# Nanobody variants against a Mycena glycoside hydrolase family 81 protein

Target, possibly one domain of the protein: MRFSATLAVLASVVGFATAADNRLLYQLPSSETPVSFAVAFGNACASYAPALGAGLTFRYFQVQPGNFQGQNTETQAKIFCSFQDAAGVASLFTNEVATSVGATAL

Starting nanobody: EVQLVESGGGVVQPGGSLRLSCAASGFTVEPYYMYWYRQAAGIERELIAAIDTDGDKAYVDSVKGRFTISRDNSENTMYLQMNSLRAEDTGLYYCATDTDDDDENDIMYWGQGTLVTVSS

Structure prediction before any mutation:
């Protein structure tokens, strides 16, 4: 299903397991649906000035409705915002960008 | 093998309308959010509209009320109806979707773009 867009593994960031699941759970602003939040968060991510000023290139973002149990699909989402350097090494700015558009970490 | 192909761009006068299409092949669009981006000369691509798997839609303020995103999953196609076009809408229009993998190696699939020019 698209919501997850990914085959997440429950790997900690400490593990070199096949990718830490980089999605973070957020409460969406009460004025937003997941799709309206995707537009706000996606644009805020792609234009995130500290990353661009550091010479990083936008990779992609995700907004997947609901919590990790598939609940609260209209009010919560798993999200992330990713940039890369010239060598392809990823950096995440999920918390900074999510806060900037009014979402609250859970 | 995975391909998104935009069409429907052209030259139109201010106040005019165009309808863009995004035809997908090599995968089925149904389970994915789909997006329209545009790119004016010299700037980064701007996400302007999104449609979720249930058909719910969202837009940036600059196109709200003028543009309508839609999808037809049976035709594996997304559309953008653009009304009341303005000079600032000139640009290359791309459709996009991402993979369904949530690790940091995911990439978005992009089309090649279709050019919209709004001029008198």

The site spanned a target helix bearing Val35 and Val39, a strand bearing Tyr60 and Phe61, and a loop at Arg23. Binder Tyr33, Leu47, Asp52 and Ala58 met the helix, Tyr35 met the strand, and CDR3 reached both strand and loop. Numbering is sequential along each chain.

Every structure and binding outcome here was computed, and none was measured. Each variant was compared with its template, the best design up to that point.

## Isoleucine 107 to arginine

Mutating isoleucine 107 to arginine in CDR3 improved predicted binding, and this variant became the template. Isoleucine had made no steady contact, and arginine only grazed target Tyr60. The pose shifted, however, bringing binder Tyr33, Leu47 and Met108 against target Ala38, Gly42 and Phe61, respectively, so the benefit may have been indirect.

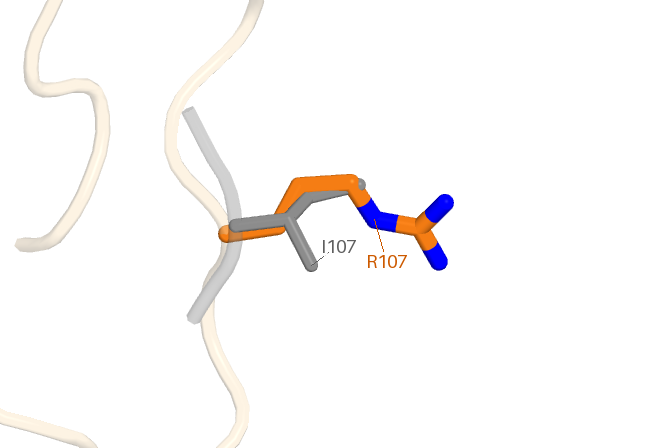
Isoleucine 107 (gray) to arginine (orange), with no target residue (blue in other close-ups) near enough to draw. Throughout, dashed lines are the polar contacts of just the one model drawn; some don't hold up in repeat predictions, and the text doesn't count them.

## Aspartate 98 to asparagine, aspartate 106 to proline

Two CDR3 mutations, aspartate 98 to asparagine and aspartate 106 to proline, strengthened the modelled interaction and were kept. Asp98 had rested against target Gln62, whereas Asn98 met Tyr60 and hydrogen-bonded to the Phe61 backbone. Pro106 settled against target Tyr60, which Asp106 had only brushed. The pose moved again, and binder Met108 reached target Phe58. Neutral residues plausibly suited this aromatic patch, but neither mutation could be credited alone.

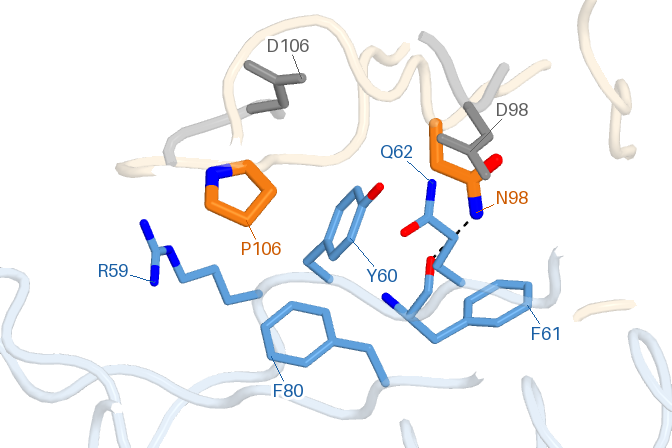
Aspartate 98 to asparagine and aspartate 106 to proline, with target Tyr60, Phe61 and Gln62.

## Aspartate 103 to tyrosine

With aspartate 103 changed to tyrosine, the nanobody was predicted to bind better, giving a new template. This CDR3 aspartate had only skimmed target Phe3. Tyrosine lay against target Asp21 and Arg23, paired its backbone with Asn22 and hydrogen-bonded to Gln64, while binder Glu104 gained contacts with target Ala20 and Asn22. Removing a negative charge may have eased the approach to Asp21.

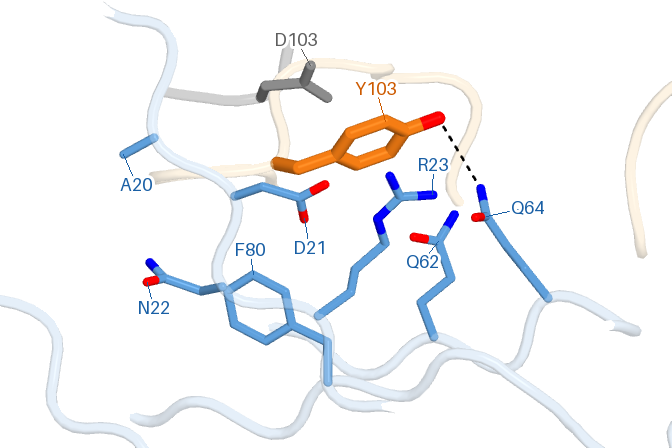
Aspartate 103 to tyrosine, with target Asp21, Asn22, Arg23 and Gln64.

## Glutamate 104 to asparagine, asparagine 105 to serine

Changing glutamate 104 to asparagine and asparagine 105 to serine greatly reduced predicted binding, so the template stood. Position 104 kept its backbone bond to target Ala20 but lost its packing there and its bond to Asn22. Position 105 remained peripheral. Binder Tyr103 also lost target Asn22, and Met108 lost Phe58 and Phe61, suggesting that the pair disturbed the shape of CDR3.

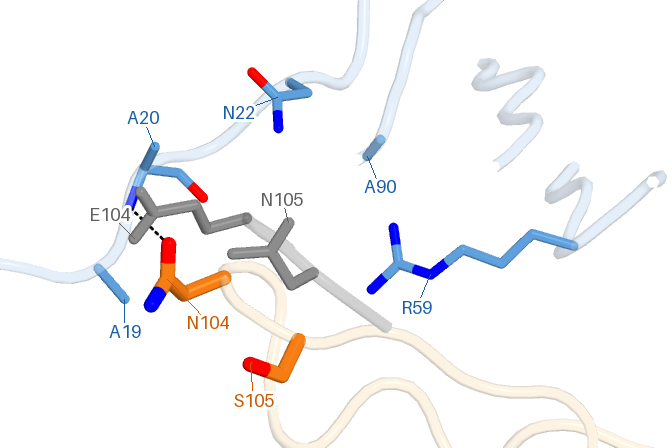
Glutamate 104 to asparagine and asparagine 105 to serine, with target Ala20, Asn22 and Arg59.

## Asparagine 98 to threonine

The asparagine 98 to threonine variant was predicted to bind worse and was set aside. Threonine still touched target Tyr60 but lacked the hydrogen bond to the Phe61 backbone, perhaps because its hydroxyl had less reach than the amide. Binder Glu104 also lost its bond to target Asn22.

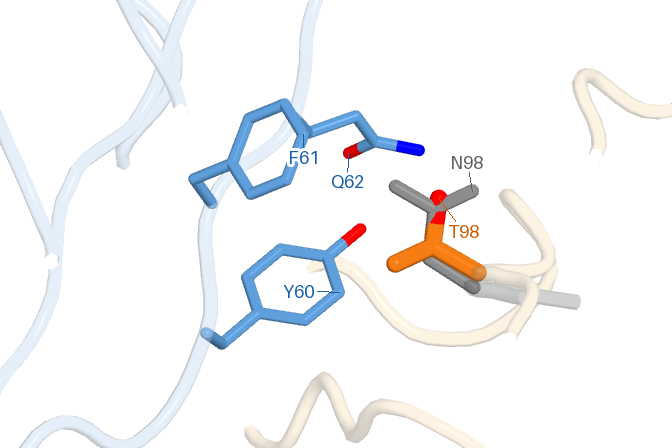
Asparagine 98 to threonine, with target Tyr60, Phe61 and Gln62.

## Tyrosine 103 to tryptophan

Mutating tyrosine 103 to tryptophan weakened the modelled interaction, and tyrosine stayed. The larger ring touched target Gln62 and Gln64 as well as Asp21 and Arg23, but the hydrogen bonds to Asn22 and Gln64 disappeared. So did backbone bonds from binder Glu104 and Pro106 to target Asn22 and Arg59. The extra bulk may have displaced the loop.

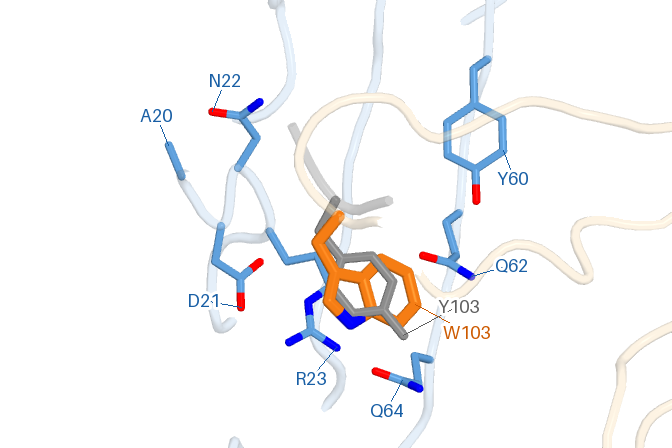
Tyrosine 103 to tryptophan, with target Asp21, Arg23, Gln62 and Gln64.

## Methionine 108 to valine

Predicted binding fell on changing methionine 108 to valine, which was not kept. This CDR3 methionine had spanned target Phe58, Tyr60 and Phe61. Valine, probably too short, reached only Tyr60. Binder Asn98 also lost contact with target Tyr60, and Pro106 lost its bond to Arg59.

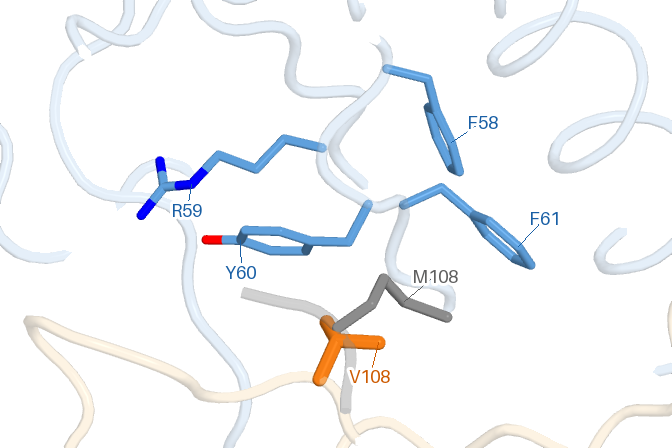
Methionine 108 to valine, with target Phe58, Tyr60 and Phe61.

## Proline 106 to serine

Proline 106 to serine reduced predicted binding and was dropped. In the template, proline lay against target Tyr60 and Phe80, with a backbone bond to Arg59. Serine engaged only Tyr60, though it added hydrogen bonds there. Binder Asn98 lost that tyrosine, and Tyr103 and Glu104 lost their bonds to target Asn22. Proline's rigid ring may have helped organize the loop.

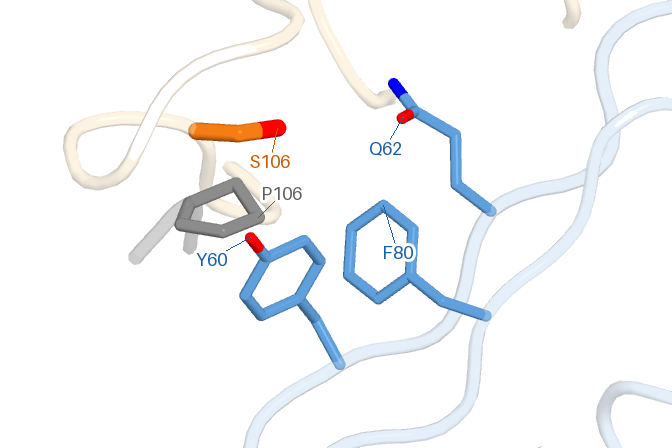
Proline 106 to serine, with target Tyr60, Gln62 and Phe80.

## Aspartate 56 to tyrosine

In CDR2, aspartate 56 to tyrosine left predicted binding essentially unchanged, and the template was retained. Both residues only grazed target Val35, consistent with a position at the rim. A new backbone bond between binder Met108 and target Arg59 brought no evident benefit.

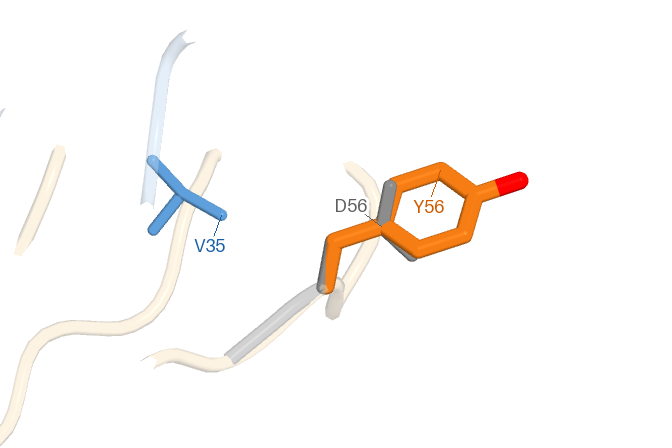
Aspartate 56 to tyrosine, with target Val35.

## Proline 106 to asparagine

The modelled interaction became much weaker with proline 106 changed to asparagine, so proline remained. Asparagine preserved the contacts with target Arg59 and Tyr60 but lost Phe80. As with serine, binder Tyr103 and Glu104 lost their bonds to target Asn22, again suggesting a role in loop shape. The contacts did not explain the larger penalty.

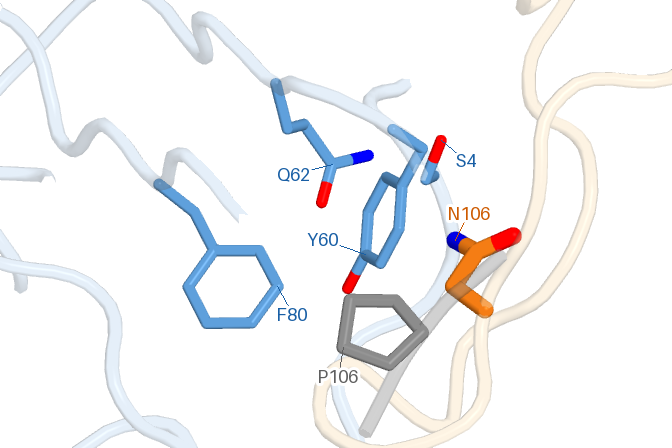
Proline 106 to asparagine, with target Tyr60, Gln62 and Phe80.

## Tyrosine 33 to phenylalanine, aspartate 56 to asparagine, arginine 107 to glutamate

Together, tyrosine 33 to phenylalanine, aspartate 56 to asparagine and arginine 107 to glutamate improved predicted binding, and all entered the template. In CDR1, Phe33 kept tyrosine's contacts with target Val35, Ala38 and Pro65, while position 56 stayed marginal. Arg107 had placed a positive charge near target Arg59, whereas Glu107 lay against it in a salt bridge. Binder Met108 also gained a backbone bond to Arg59. The charge reversal was the likeliest explanation, although no variant isolated it.

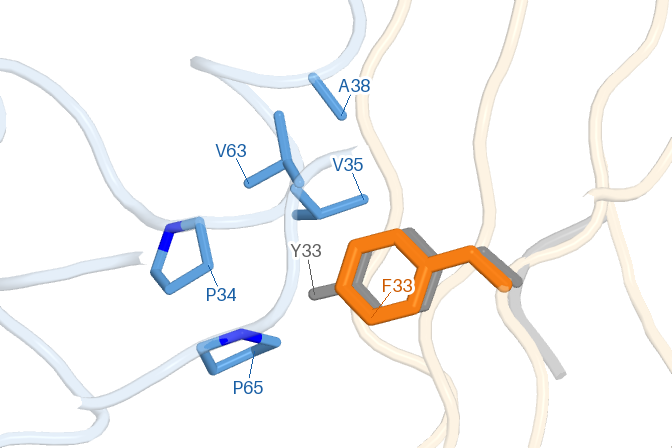
Tyrosine 33 to phenylalanine, with target Val35, Ala38 and Pro65.

## Methionine 108 to valine, beside Glu107

On the updated template, methionine 108 to valine again reduced predicted binding and was discarded. Valine kept target Tyr60 but lost Phe58, Phe61 and the backbone bond to Arg59. That arginine also lost backbone bonds with binder Asn105 and Pro106 and packing with Glu107. A new hydrogen bond from Asn105 apparently did not compensate.

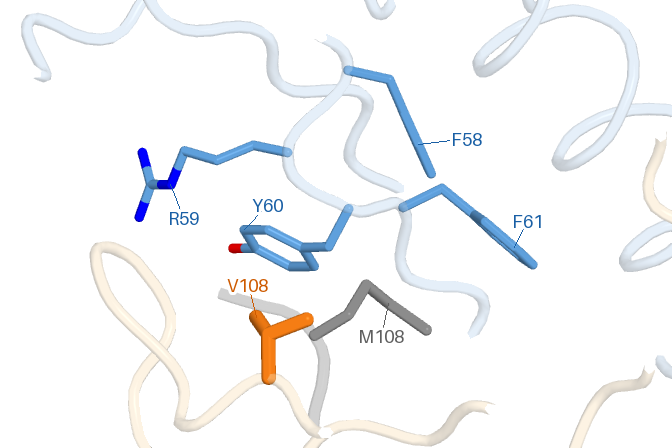
Methionine 108 to valine, with target Phe58, Arg59, Tyr60 and Phe61.

## Phenylalanine 33 to tyrosine, asparagine 105 to phenylalanine, methionine 108 to isoleucine

A variant combining phenylalanine 33 to tyrosine, asparagine 105 to phenylalanine and methionine 108 to isoleucine was predicted to bind worse and was not adopted. Position 33 kept its contacts, and Phe105 added target Ala90. Ile108 held target Phe58 and Tyr60 but lost Phe61 and the Arg59 backbone bond. Branching near the backbone, as in valine, may have been unfavorable, but the other mutations could have contributed.

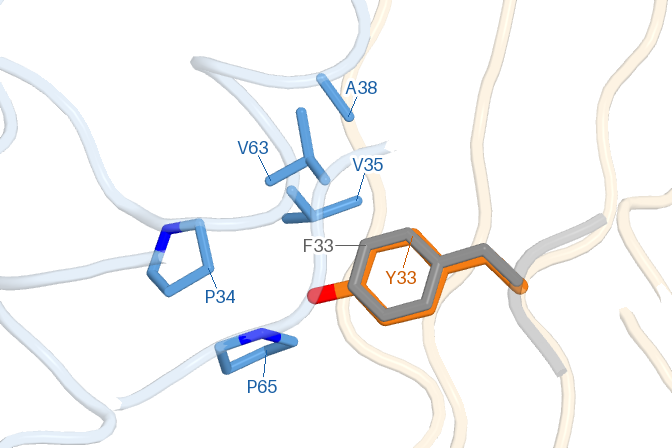
Phenylalanine 33 to tyrosine, with target Val35, Ala38 and Pro65.

## Tyrosine 35 to asparagine, asparagine 105 to histidine, proline 106 to glycine

Changing tyrosine 35 to asparagine, asparagine 105 to histidine and proline 106 to glycine weakened the modelled interaction, leaving the template in place. Binder Asn35, in CDR1, lost target Phe61, His105 lost the Arg59 backbone bond, and Gly106 lost Tyr60 and Phe80. Binder Leu47, Glu104 and Glu107 also shed contacts. Removing two rings probably cost hydrophobic packing, though the effects could not be separated.

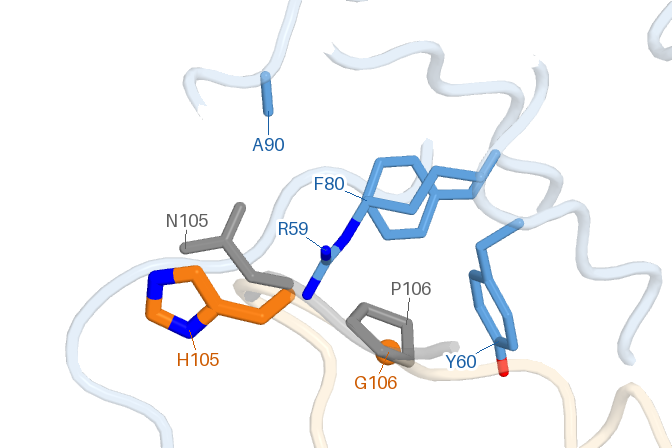
Asparagine 105 to histidine and proline 106 to glycine, with target Arg59, Tyr60 and Phe80.

## Tyrosine 103 to asparagine

Predicted binding was about the same after mutating tyrosine 103 to asparagine, and tyrosine was retained. Asparagine lost the bond to target Gln64 but preserved contact with Asp21 and Arg23 and the backbone pairing with Asn22. That pairing, absent with aspartate and tryptophan, appeared to matter more than an aromatic ring.

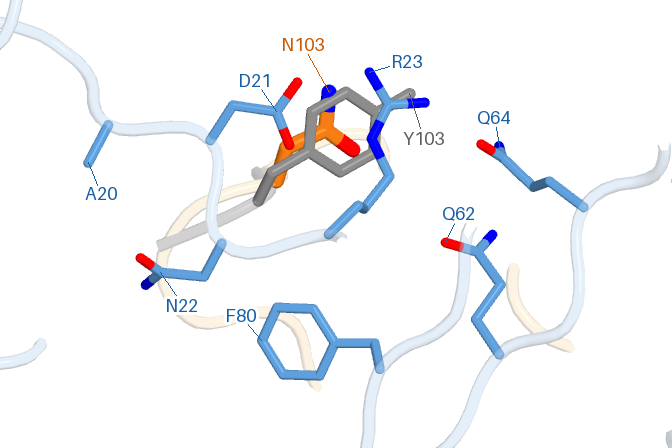
Tyrosine 103 to asparagine, with target Asp21, Asn22, Arg23 and Gln64.

## Methionine 108 to leucine

Methionine 108 to leucine made little difference to predicted binding and was not carried forward. Leucine lacked the backbone bond to target Arg59 but, unlike valine and isoleucine, covered Phe58, Tyr60 and Phe61. Hydrophobic reach thus seemed more important than that bond.

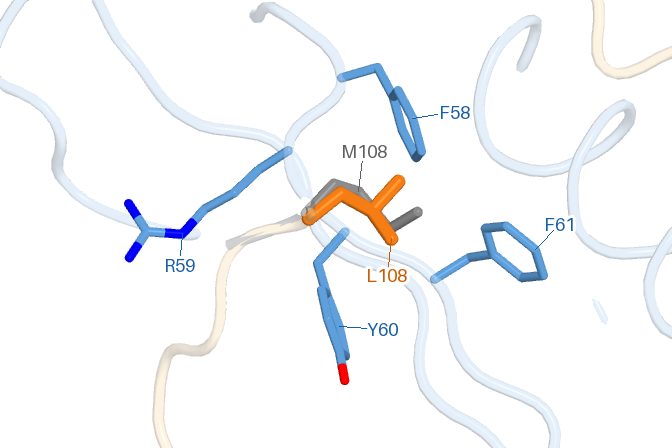
Methionine 108 to leucine, with target Phe58, Tyr60 and Phe61.

## The resulting design and the target's preferences

The best design carried Phe33, Asn56, Asn98, Tyr103, Pro106 and Glu107. It was predicted to bind far better than the start, with a confidently modelled interface.

Final nanobody: EVQLVESGGGVVQPGGSLRLSCAASGFTVEPYFMYWYRQAAGIERELIAAIDTDGNKAYVDSVKGRFTISRDNSENTMYLQMNSLRAEDTGLYYCATNTDDDYENPEMYWGQGTLVTVSS

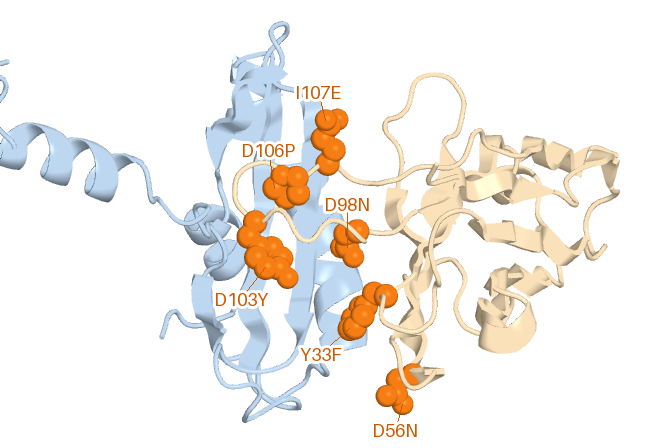
The final complex, with the target pale blue, the binder pale orange and side chains differing from the start as orange spheres.

The predictions favored a CDR3 that engaged both the target's Phe58 to Gln62 strand and its Ala20 to Arg23 loop. On the binder, this meant a hydrogen-bonding asparagine at 98, tyrosine or asparagine at 103, proline at 106, methionine or leucine at 108, and probably an acid at 107 facing target Arg59. Binder Phe33, Tyr35 and Leu47 supplied hydrophobic contact with the helix and target Phe61, though none was tested alone. Position 56 appeared tolerant.

They disfavored threonine at 98, aspartate or tryptophan at 103, replacing Pro106, valine and possibly isoleucine at 108, and shortening Glu104 and Asn105 together. Every variant that lost a backbone bond to target Asn22 was predicted to bind worse, even when it gained contacts elsewhere.